# Mutating an antibody Fv against a YbjQ family protein

The target was a YbjQ family protein from Tissierellia bacterium.

Target sequence: MYLTKNPYDPKTHKSLGVIVETVIISSSFRADFDVFLKSFTQNTLREYEKMLEEAYPEVVARARAKAHYLGAEGIFNVSVGFETMYPGVVLIHFSGDAVGSL

Starting Fv, with VH and VL each numbered sequentially: VH: QVQLQESGPGLVKPSETLSLTCTVSGGSMSLISLVFGWIRQPPGKGLEWIGSINTSGGTSYNPSLKSRVTISVDTSKNQFSLKMNSMTAADTAVYYCARPLSVEVPLPPPVTIEFLEYWGQGTLVTVSS VL: QSALTQPPSVSGAPGQRVAISCTGSSAIISATNTVHWYQQLPRTAPKLLIYGKNYRPSGVPDRFSGSQSGTSASLVITGLQPEDEADYFCQSFDQSLGALVFGTGTKVTVL

Modelled complex:
Amino acid sequence: MYLTKNPYDPKTHKSLGVIVETVIISSSFRADFDVFLKSFTQNTLREYEKMLEEAYPEVVARARAKAHYLGAEGIFNVSVGFETMYPGVVLIHFSGDAVGSL
Amino acid sequence: QVQLQESGPGLVKPSETLSLTCTVSGGSMSLISLVFGWIRQPPGKGLEWIGSINTSGGTSYNPSLKSRVTISVDTSKNQFSLKMNSMTAADTAVYYCARPLSVEVPLPPPVTIEFLEYWGQGTLVTVSS
Amino acid sequence: QSALTQPPSVSGAPGQRVAISCTGSSAIISATNTVHWYQQLPRTAPKLLIYGKNYRPSGVPDRFSGSQSGTSASLVITGLQPEDEADYFCQSFDQSLGALVFGTGTKVTVL
Repeated sequence: MYLTKNPYDPKTHKSLGVIVETVIISSSFRADFDVFLKSFTQNTLREYEKMLEEAYPEVVARARAKAHYLGAEGIFNVSVGFETMYPGVVLIHFSGDAVGSL
Repeated sequence: QVQLQESGPGLVKPSETLSLTCTVSGGSMSLISLVFGWIRQPPGKGLEWIGSINTSGGTSYNPSLKSRVTISVDTSKNQFSLKMNSMTAADTAVYYCARPLSVEVPLPPPVTIEFLEYWGQGTLVTVSS
Repeated sequence: QSALTQPPSVSGAPGQRVAISCTGSSAIISATNTVHWYQQLPRTAPKLLIYGKNYRPSGVPDRFSGSQSGTSASLVITGLQPEDEADYFCQSFDQSLGALVFGTGTKVTVL
């Protein structure tokens, strides 16, 4: 499955649908926001980094499986990002166009 | 790379409870939408889904086994487990833990696509007196 | 799991084509509810072979292909090799129960 941030050529390809996938990270650490900021450590940062490193491949795998179901050859106009929803809770999002030949 | 490893006793007496644990490595159970499952295979026979659990503790069970099966998750240990009560000789099988990939396609009605991307090695459980 | 039915065995000589059918009710296999395929080599865990209509994970040879029409799916092996001797399972997802459903399994024998 081909993935790109670039647009597709509508003369040779068509959209088979918009792909949207999300993954939510929930830390097992329970911290009030103020307590979390005051207790900031390198171990806490490394745990978040590991969770993000695992979340991006998962959201991409989900997007790829959905694009394959739609019969797509690739996903174009790809956007990947994250949002902090609440301390210890991060949302990872993927969007793009599932694309096939005309 | 995600790896799954089953652990537990290989021998269980009739009427007793099976207890198995699956340890997940190469991945974190902090992702809310992850699903994990237990599958079994009697020697020389086919595959049977036992049940699944998500990282929030939500469970789904095979209706034929539901009355005697409990699946639980401990995300802090990267583990999920299976308990199966009232074991009989018919429950002798290789038990696998697995991690599906699951997505929902927004059709009317919505369609779930789920398949087993990662499998453990399996552990043979024999029910014998 | 009598919900997805496969032939118990199929056989072929090296280089030949074999096909494995998978059939079930419209509740568990349909145009929108497709099947996935697993290969189980002797004394090993099953391995994902085909998912969706006809998508091969990395490392699966292109001699393996899947197709589906209505409530029937097929796994095809072209150019059969001795290492293809294994058990093969189809699997679907029962949308109403939220349950994985496996086929009865097919043993492929290479003559």

Every structure and every effect on binding described here was predicted by computation, not measured.

Round 1. VH Leu101Pro was strongly disfavored by the calculation. This CDR-H3 leucine had rested against Ala61 and Arg62 on a target helix, and with proline the complex could no longer be placed reliably. Proline has less reach and restricts the backbone, so it may have both removed packing and distorted the loop. The starting design remained the incumbent.

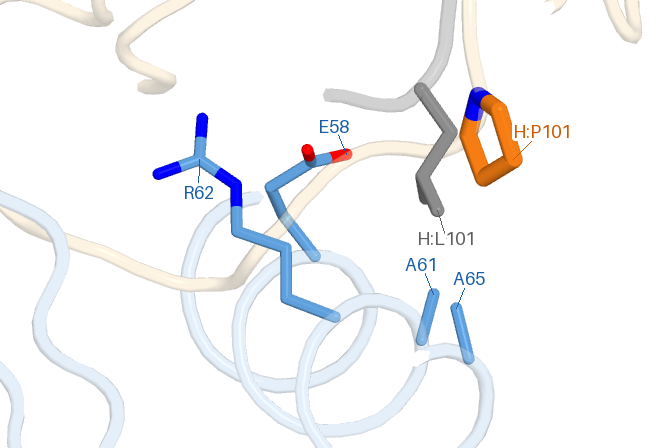
VH Leu101Pro, overlaid on the earlier pose near target Glu58, Ala61, Arg62 and Ala65, with the old side chain gray, the new one orange and the target blue. Dashes in these pictures mark polar contacts in a single prediction; the text follows the consensus of the predictions, so the two can differ.

Round 2. The calculation favored VH Leu31Ile/Ile32Tyr in CDR-H1, and this pair became part of the incumbent. VH Leu31 had packed against target Val23, Ile25, Ala55 and Glu58, of which isoleucine kept Val23 and Glu58. VH Tyr32 preserved the backbone hydrogen bond and packing with Ile24 on the target strand, but gave up the contact with target Ser26. VH Ser28 also lost its backbone hydrogen bond to target Glu54. These losses do not explain the gain, and neither mutation can be credited alone.

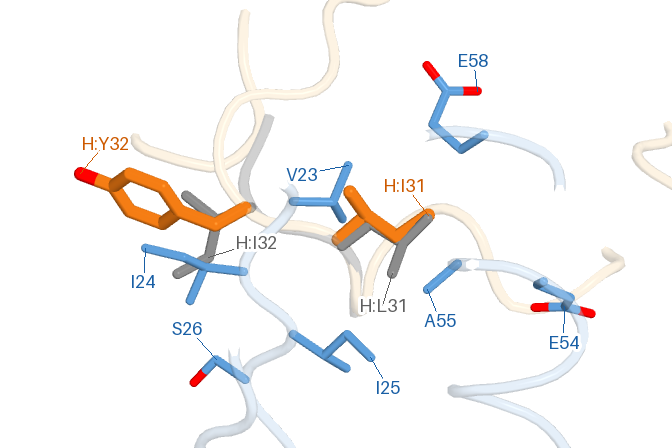
VH Leu31Ile/Ile32Tyr beside target Val23, Ile24, Ile25, Ser26, Ala55 and Glu58.

Round 3. VH Arg99Ser, in CDR-H3, was heavily disfavored and was discarded. The arginine had formed a salt bridge with target Glu58, and the variant had no dependable binding pose. Serine is short and uncharged, so the result suggests that this acidic part of the target needed a positive partner able to reach it.

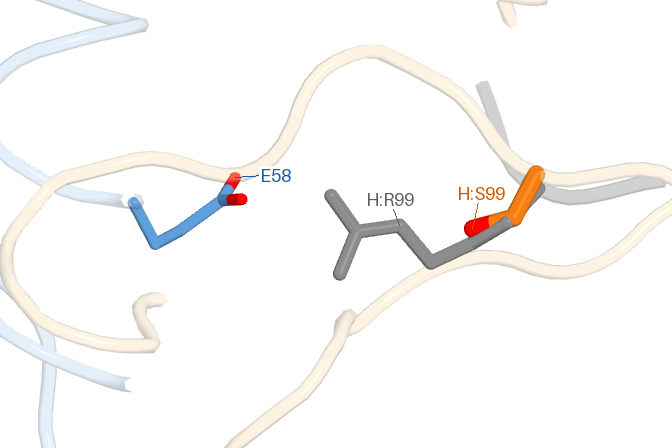
VH Arg99Ser, superimposed on the earlier pose, with target Glu58.

Round 4. VL Thr32Arg, in CDR-L1, was favored and gave a new incumbent. Threonine and arginine both hydrogen-bonded to target Tyr69 through the backbone, so the new side chain had no evident contact to explain the result. Elsewhere, VH Val111 began to pack against target Tyr69, and VH Ser28 recovered its backbone bond to target Glu54. The benefit may have come indirectly, from a small change in how the Fv sat.

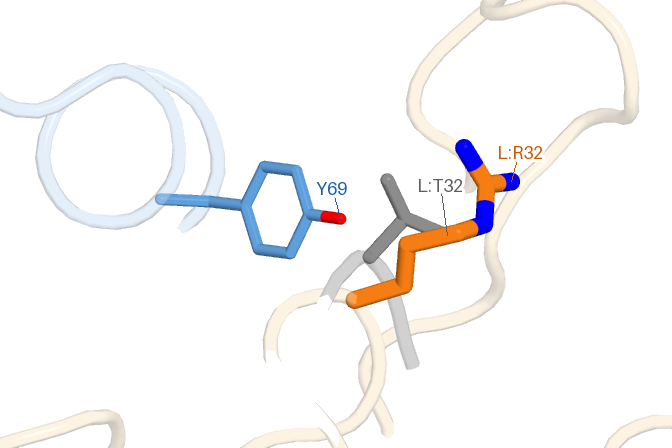
VL Thr32Arg next to target Tyr69.

Round 5. The calculation disfavored VH Val111Thr in CDR-H3, so valine stayed. Where valine had packed against target Tyr69, threonine only grazed it, and VH Leu101 lost its packing with target Arg62. Threonine resembles valine in shape but has a hydroxyl in place of a methyl group, which probably made it a poorer neighbor for the aromatic ring.

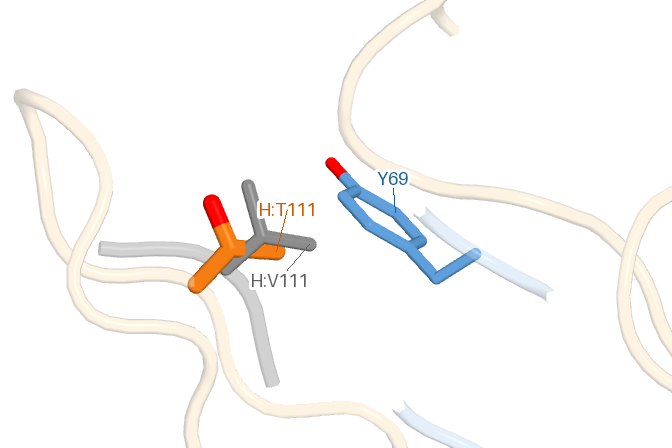
VH Val111Thr with target Tyr69.

Round 6. VH Gly26Asn/Leu101Tyr was strongly disfavored, leaving the incumbent in place. VH Gly26, in CDR-H1, had only brushed target Glu54, while VH Leu101 had packed against target Ala61 and Arg62. No trustworthy pose emerged for the variant. A tyrosine ring could have crowded the helix, but the two mutations could not be judged separately.

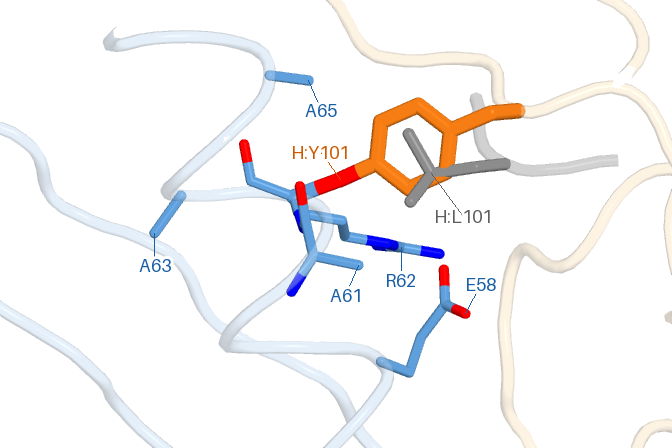
VH Leu101Tyr among target Glu58, Ala61, Arg62, Ala63 and Ala65.

Round 7. VH Leu107Tyr, in CDR-H3, was disfavored and was not kept. Leucine had packed against target Tyr69, whereas the new tyrosine found no consistent contact. VH Val111 also lost its packing there, and the backbone bonds from VH Gly27 and Ser28 to target Glu54 disappeared. Two aromatic rings can stack, but this one apparently fitted poorly and unsettled the wider interface.

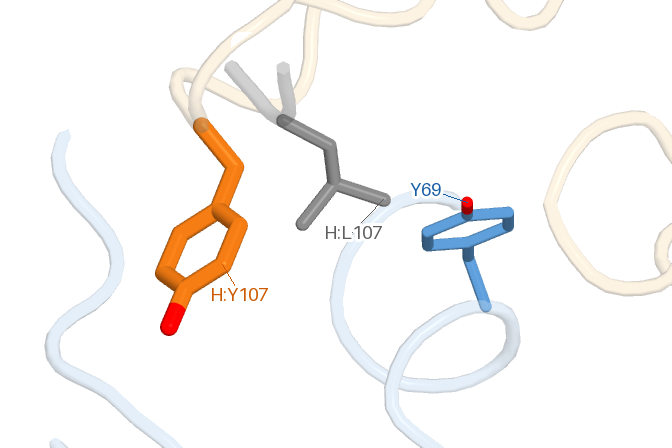
VH Leu107Tyr near target Tyr69.

Round 8. VH Gly26Ser was favored by the calculation and was carried into the incumbent. Glycine had made only marginal contact with target Glu54, while serine formed a hydrogen bond with target Glu47. The adjacent framework residue, VH Ser25, gained a hydrogen bond to target Glu54, although VH Gly27 lost its backbone bond to that residue. Small hydroxyl side chains are good donors to carboxylates, which plausibly suited this acidic stretch of helix.

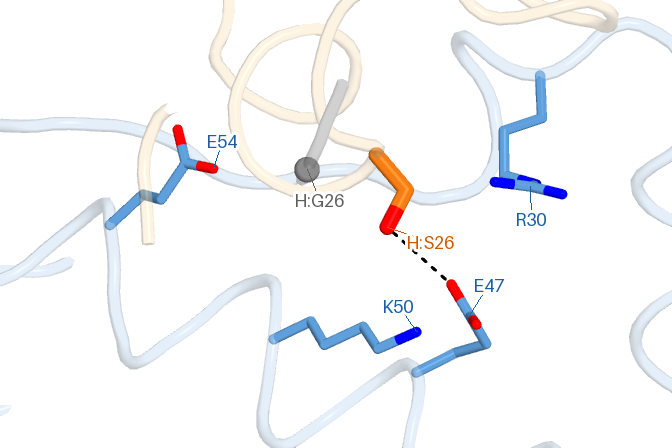
VH Gly26Ser with target Glu47, Lys50 and Glu54.

Round 9. The calculation strongly disfavored VH Gly27Asp/Ile113Asn, and both mutations were dropped. VH Gly27 had lightly touched target Lys50, Met51 and Glu54, and VH Ile113, in CDR-H3, had packed against target Tyr69. The variant's pose was too uncertain to read. Aspartate might have been repelled by target Glu54, and asparagine might have weakened the nonpolar packing; either or both could have been responsible.

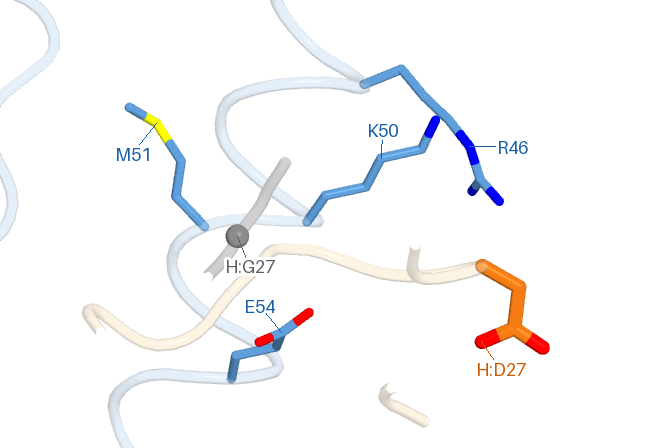
VH Gly27Asp, overlaid on the earlier pose, near target Arg46, Lys50, Met51 and Glu54.

Round 10. VH Leu101Trp was sharply disfavored, and leucine was retained. Its packing against target Ala61 and Arg62 gave way to a complex with no reliable pose. Tryptophan is hydrophobic too, so nonpolar character was apparently not enough. Together with the proline and tyrosine variants, this suggested a space suited to a flexible, medium-sized aliphatic side chain.

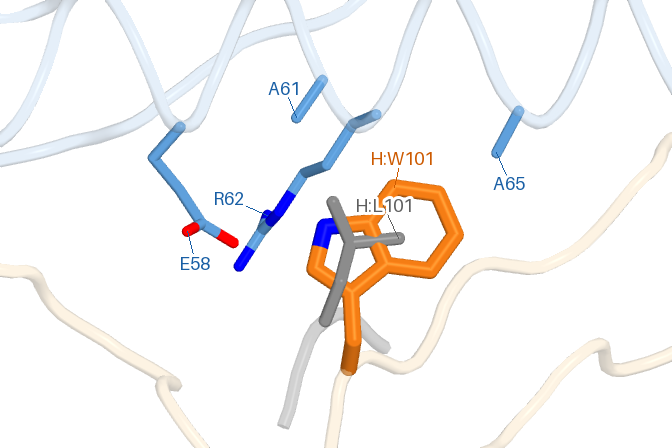
VH Leu101Trp beside target Glu58, Ala61, Arg62 and Ala65.

Round 11. VH Ile31Gly/Val111Gly was disfavored by a wide margin and was set aside. VH Ile31 had packed against target Val23, Glu54 and Glu58, and VH Val111 against target Tyr69. Without these side chains, no convincing pose was found. Glycine removes packing surface and loosens loops, either of which could have mattered, but the contribution of each position remained unknown.

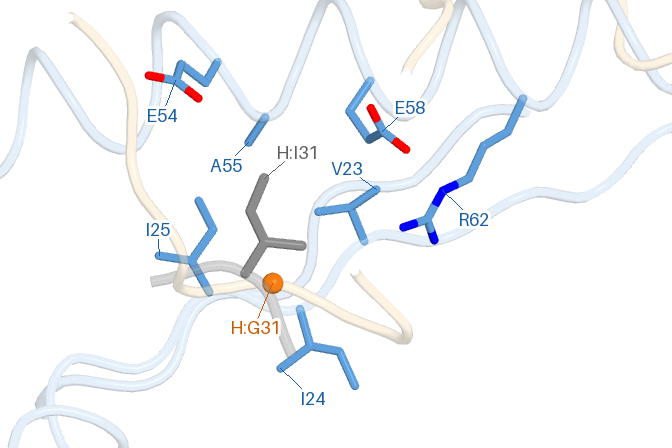
VH Ile31Gly, superimposed on the earlier pose, among target Val23, Ile24, Ile25, Glu54, Ala55 and Glu58.

Round 12. VL Thr34Ala, in CDR-L1, was neither favored nor disfavored, and the incumbent stood. Threonine had scarcely reached target Tyr69, and alanine made no lasting contact. This peripheral side chain probably had little interaction to lose.

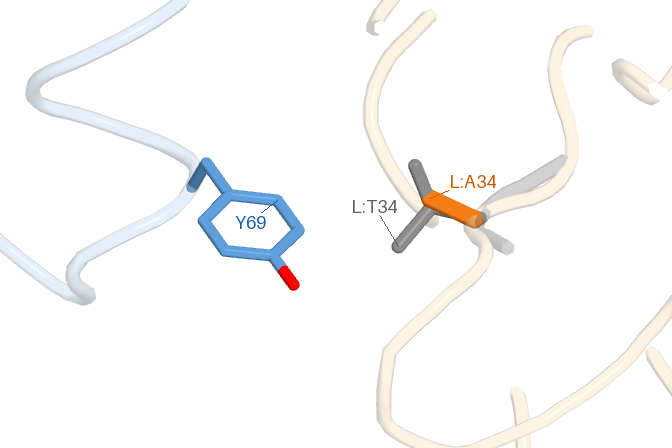
VL Thr34Ala near target Tyr69.

Round 13. VH Ser28Asp, in CDR-H1, was strongly disfavored, so serine remained. Serine had hydrogen-bonded to target Glu54 through both its backbone and its side chain, whereas aspartate put a negative charge beside that carboxylate. Target Glu54 also lost its packing with VH Val2, its hydrogen bond with VH Ser25 and its salt bridge with VH Arg99. VH Gly27 regained a backbone bond to it, and VH Ile31 gained packing with target Ala55, but these did not compensate. Repulsion probably disrupted the network around the glutamate.

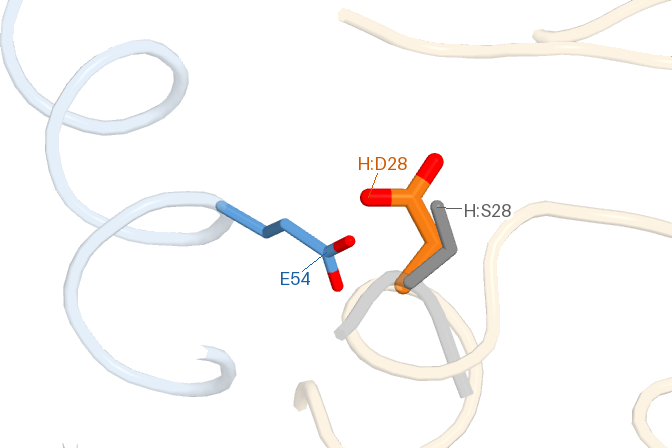
VH Ser28Asp next to target Glu54.

Round 14. The calculation was essentially indifferent to VH Leu107Glu, and the incumbent kept its leucine. Glutamate still packed against target Tyr69 and added a hydrogen bond to it, while VL Arg32 lost its backbone bond to the same tyrosine. The gain and loss may have canceled. Unlike the ring in round 7, this flexible side chain maintained contact, suggesting that fit mattered more than hydrophobicity here.

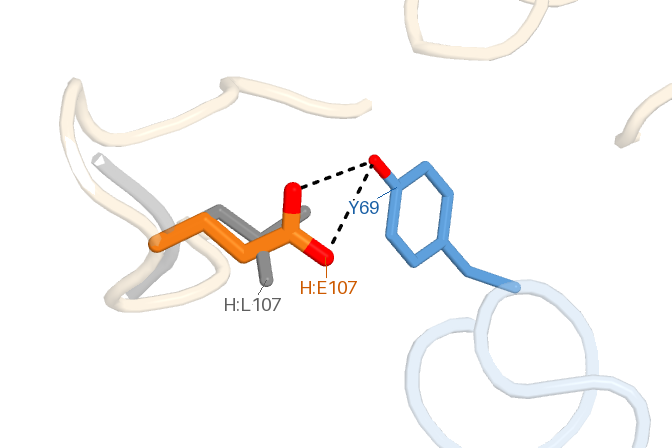
VH Leu107Glu with target Tyr69.

Round 15. VH Ser28Phe was disfavored, though less severely than aspartate, and was not adopted. Phenylalanine packed against target Glu54 in place of serine's hydrogen bonds. VH Val2 and Arg99 again lost their contacts with that glutamate, while VH Ile31 gained packing with target Ala55. Both replacements at this position lacked a side-chain donor, and the charge of aspartate probably added a further penalty.

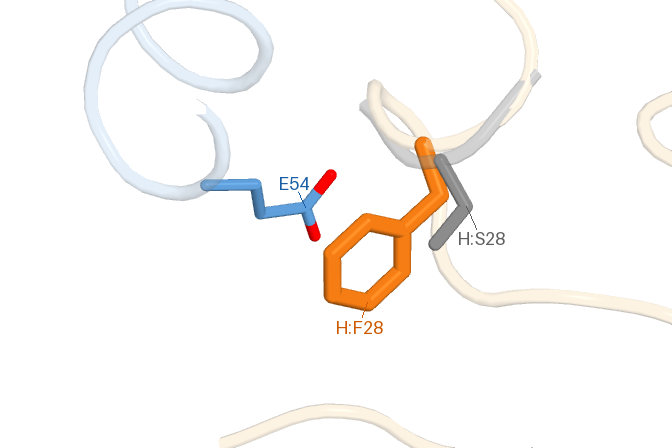
VH Ser28Phe beside target Glu54.

The best design overall was the incumbent from round 8, carrying VH Gly26Ser/Leu31Ile/Ile32Tyr and VL Thr32Arg. The calculation strongly favored it over the starting Fv and modeled its interface with confidence.

Final sequence: VH: QVQLQESGPGLVKPSETLSLTCTVSSGSMSIYSLVFGWIRQPPGKGLEWIGSINTSGGTSYNPSLKSRVTISVDTSKNQFSLKMNSMTAADTAVYYCARPLSVEVPLPPPVTIEFLEYWGQGTLVTVSS VL: QSALTQPPSVSGAPGQRVAISCTGSSAIISARNTVHWYQQLPRTAPKLLIYGKNYRPSGVPDRFSGSQSGTSASLVITGLQPEDEADYFCQSFDQSLGALVFGTGTKVTVL

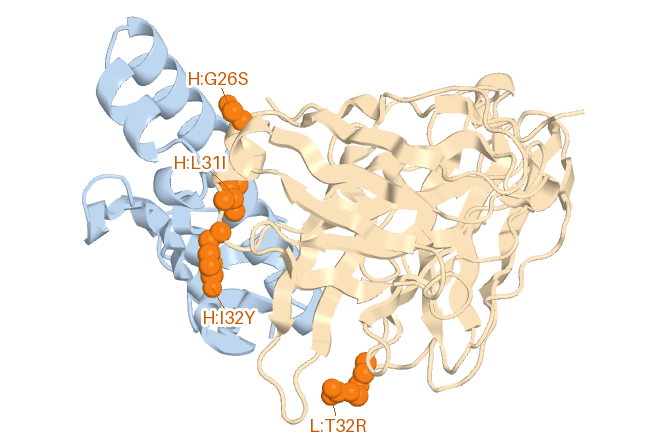
The final complex, with the target pale blue, the Fv pale orange and the side chains that differ from the start shown as orange spheres.

Against this target, the predictions favored hydrogen-bond donors and positive charge facing the helical glutamates. VH Ser26 bonded to target Glu47, VH Ser25 and Ser28 bonded to target Glu54, and VH Arg99 paired with target Glu54 and Glu58. Alongside them, VH Ser30 and Tyr32 made backbone bonds with Ser26 and Ile24 of the target strand, and VH Ile31 packed against target Val23. Ile31 and Tyr32 of VH were supported only as a pair.

Farther along the helical surface, the predictions favored aliphatic packing: VH Leu101 against target Ala61 and Arg62, and VH Val111 against target Tyr69, together with VH Val105, Leu107 and Ile113. VH position 107 also tolerated glutamate. Arginine was preferred to threonine at VL position 32, possibly for indirect reasons, while the unmutated CDR-L2 held target His68. The changes to avoid, by these predictions, were acidic or bulky residues at VH 28, loss of the arginine at VH 99, proline at VH 101, aromatic rings at VH 101 or 107, and a polar replacement for VH Val111.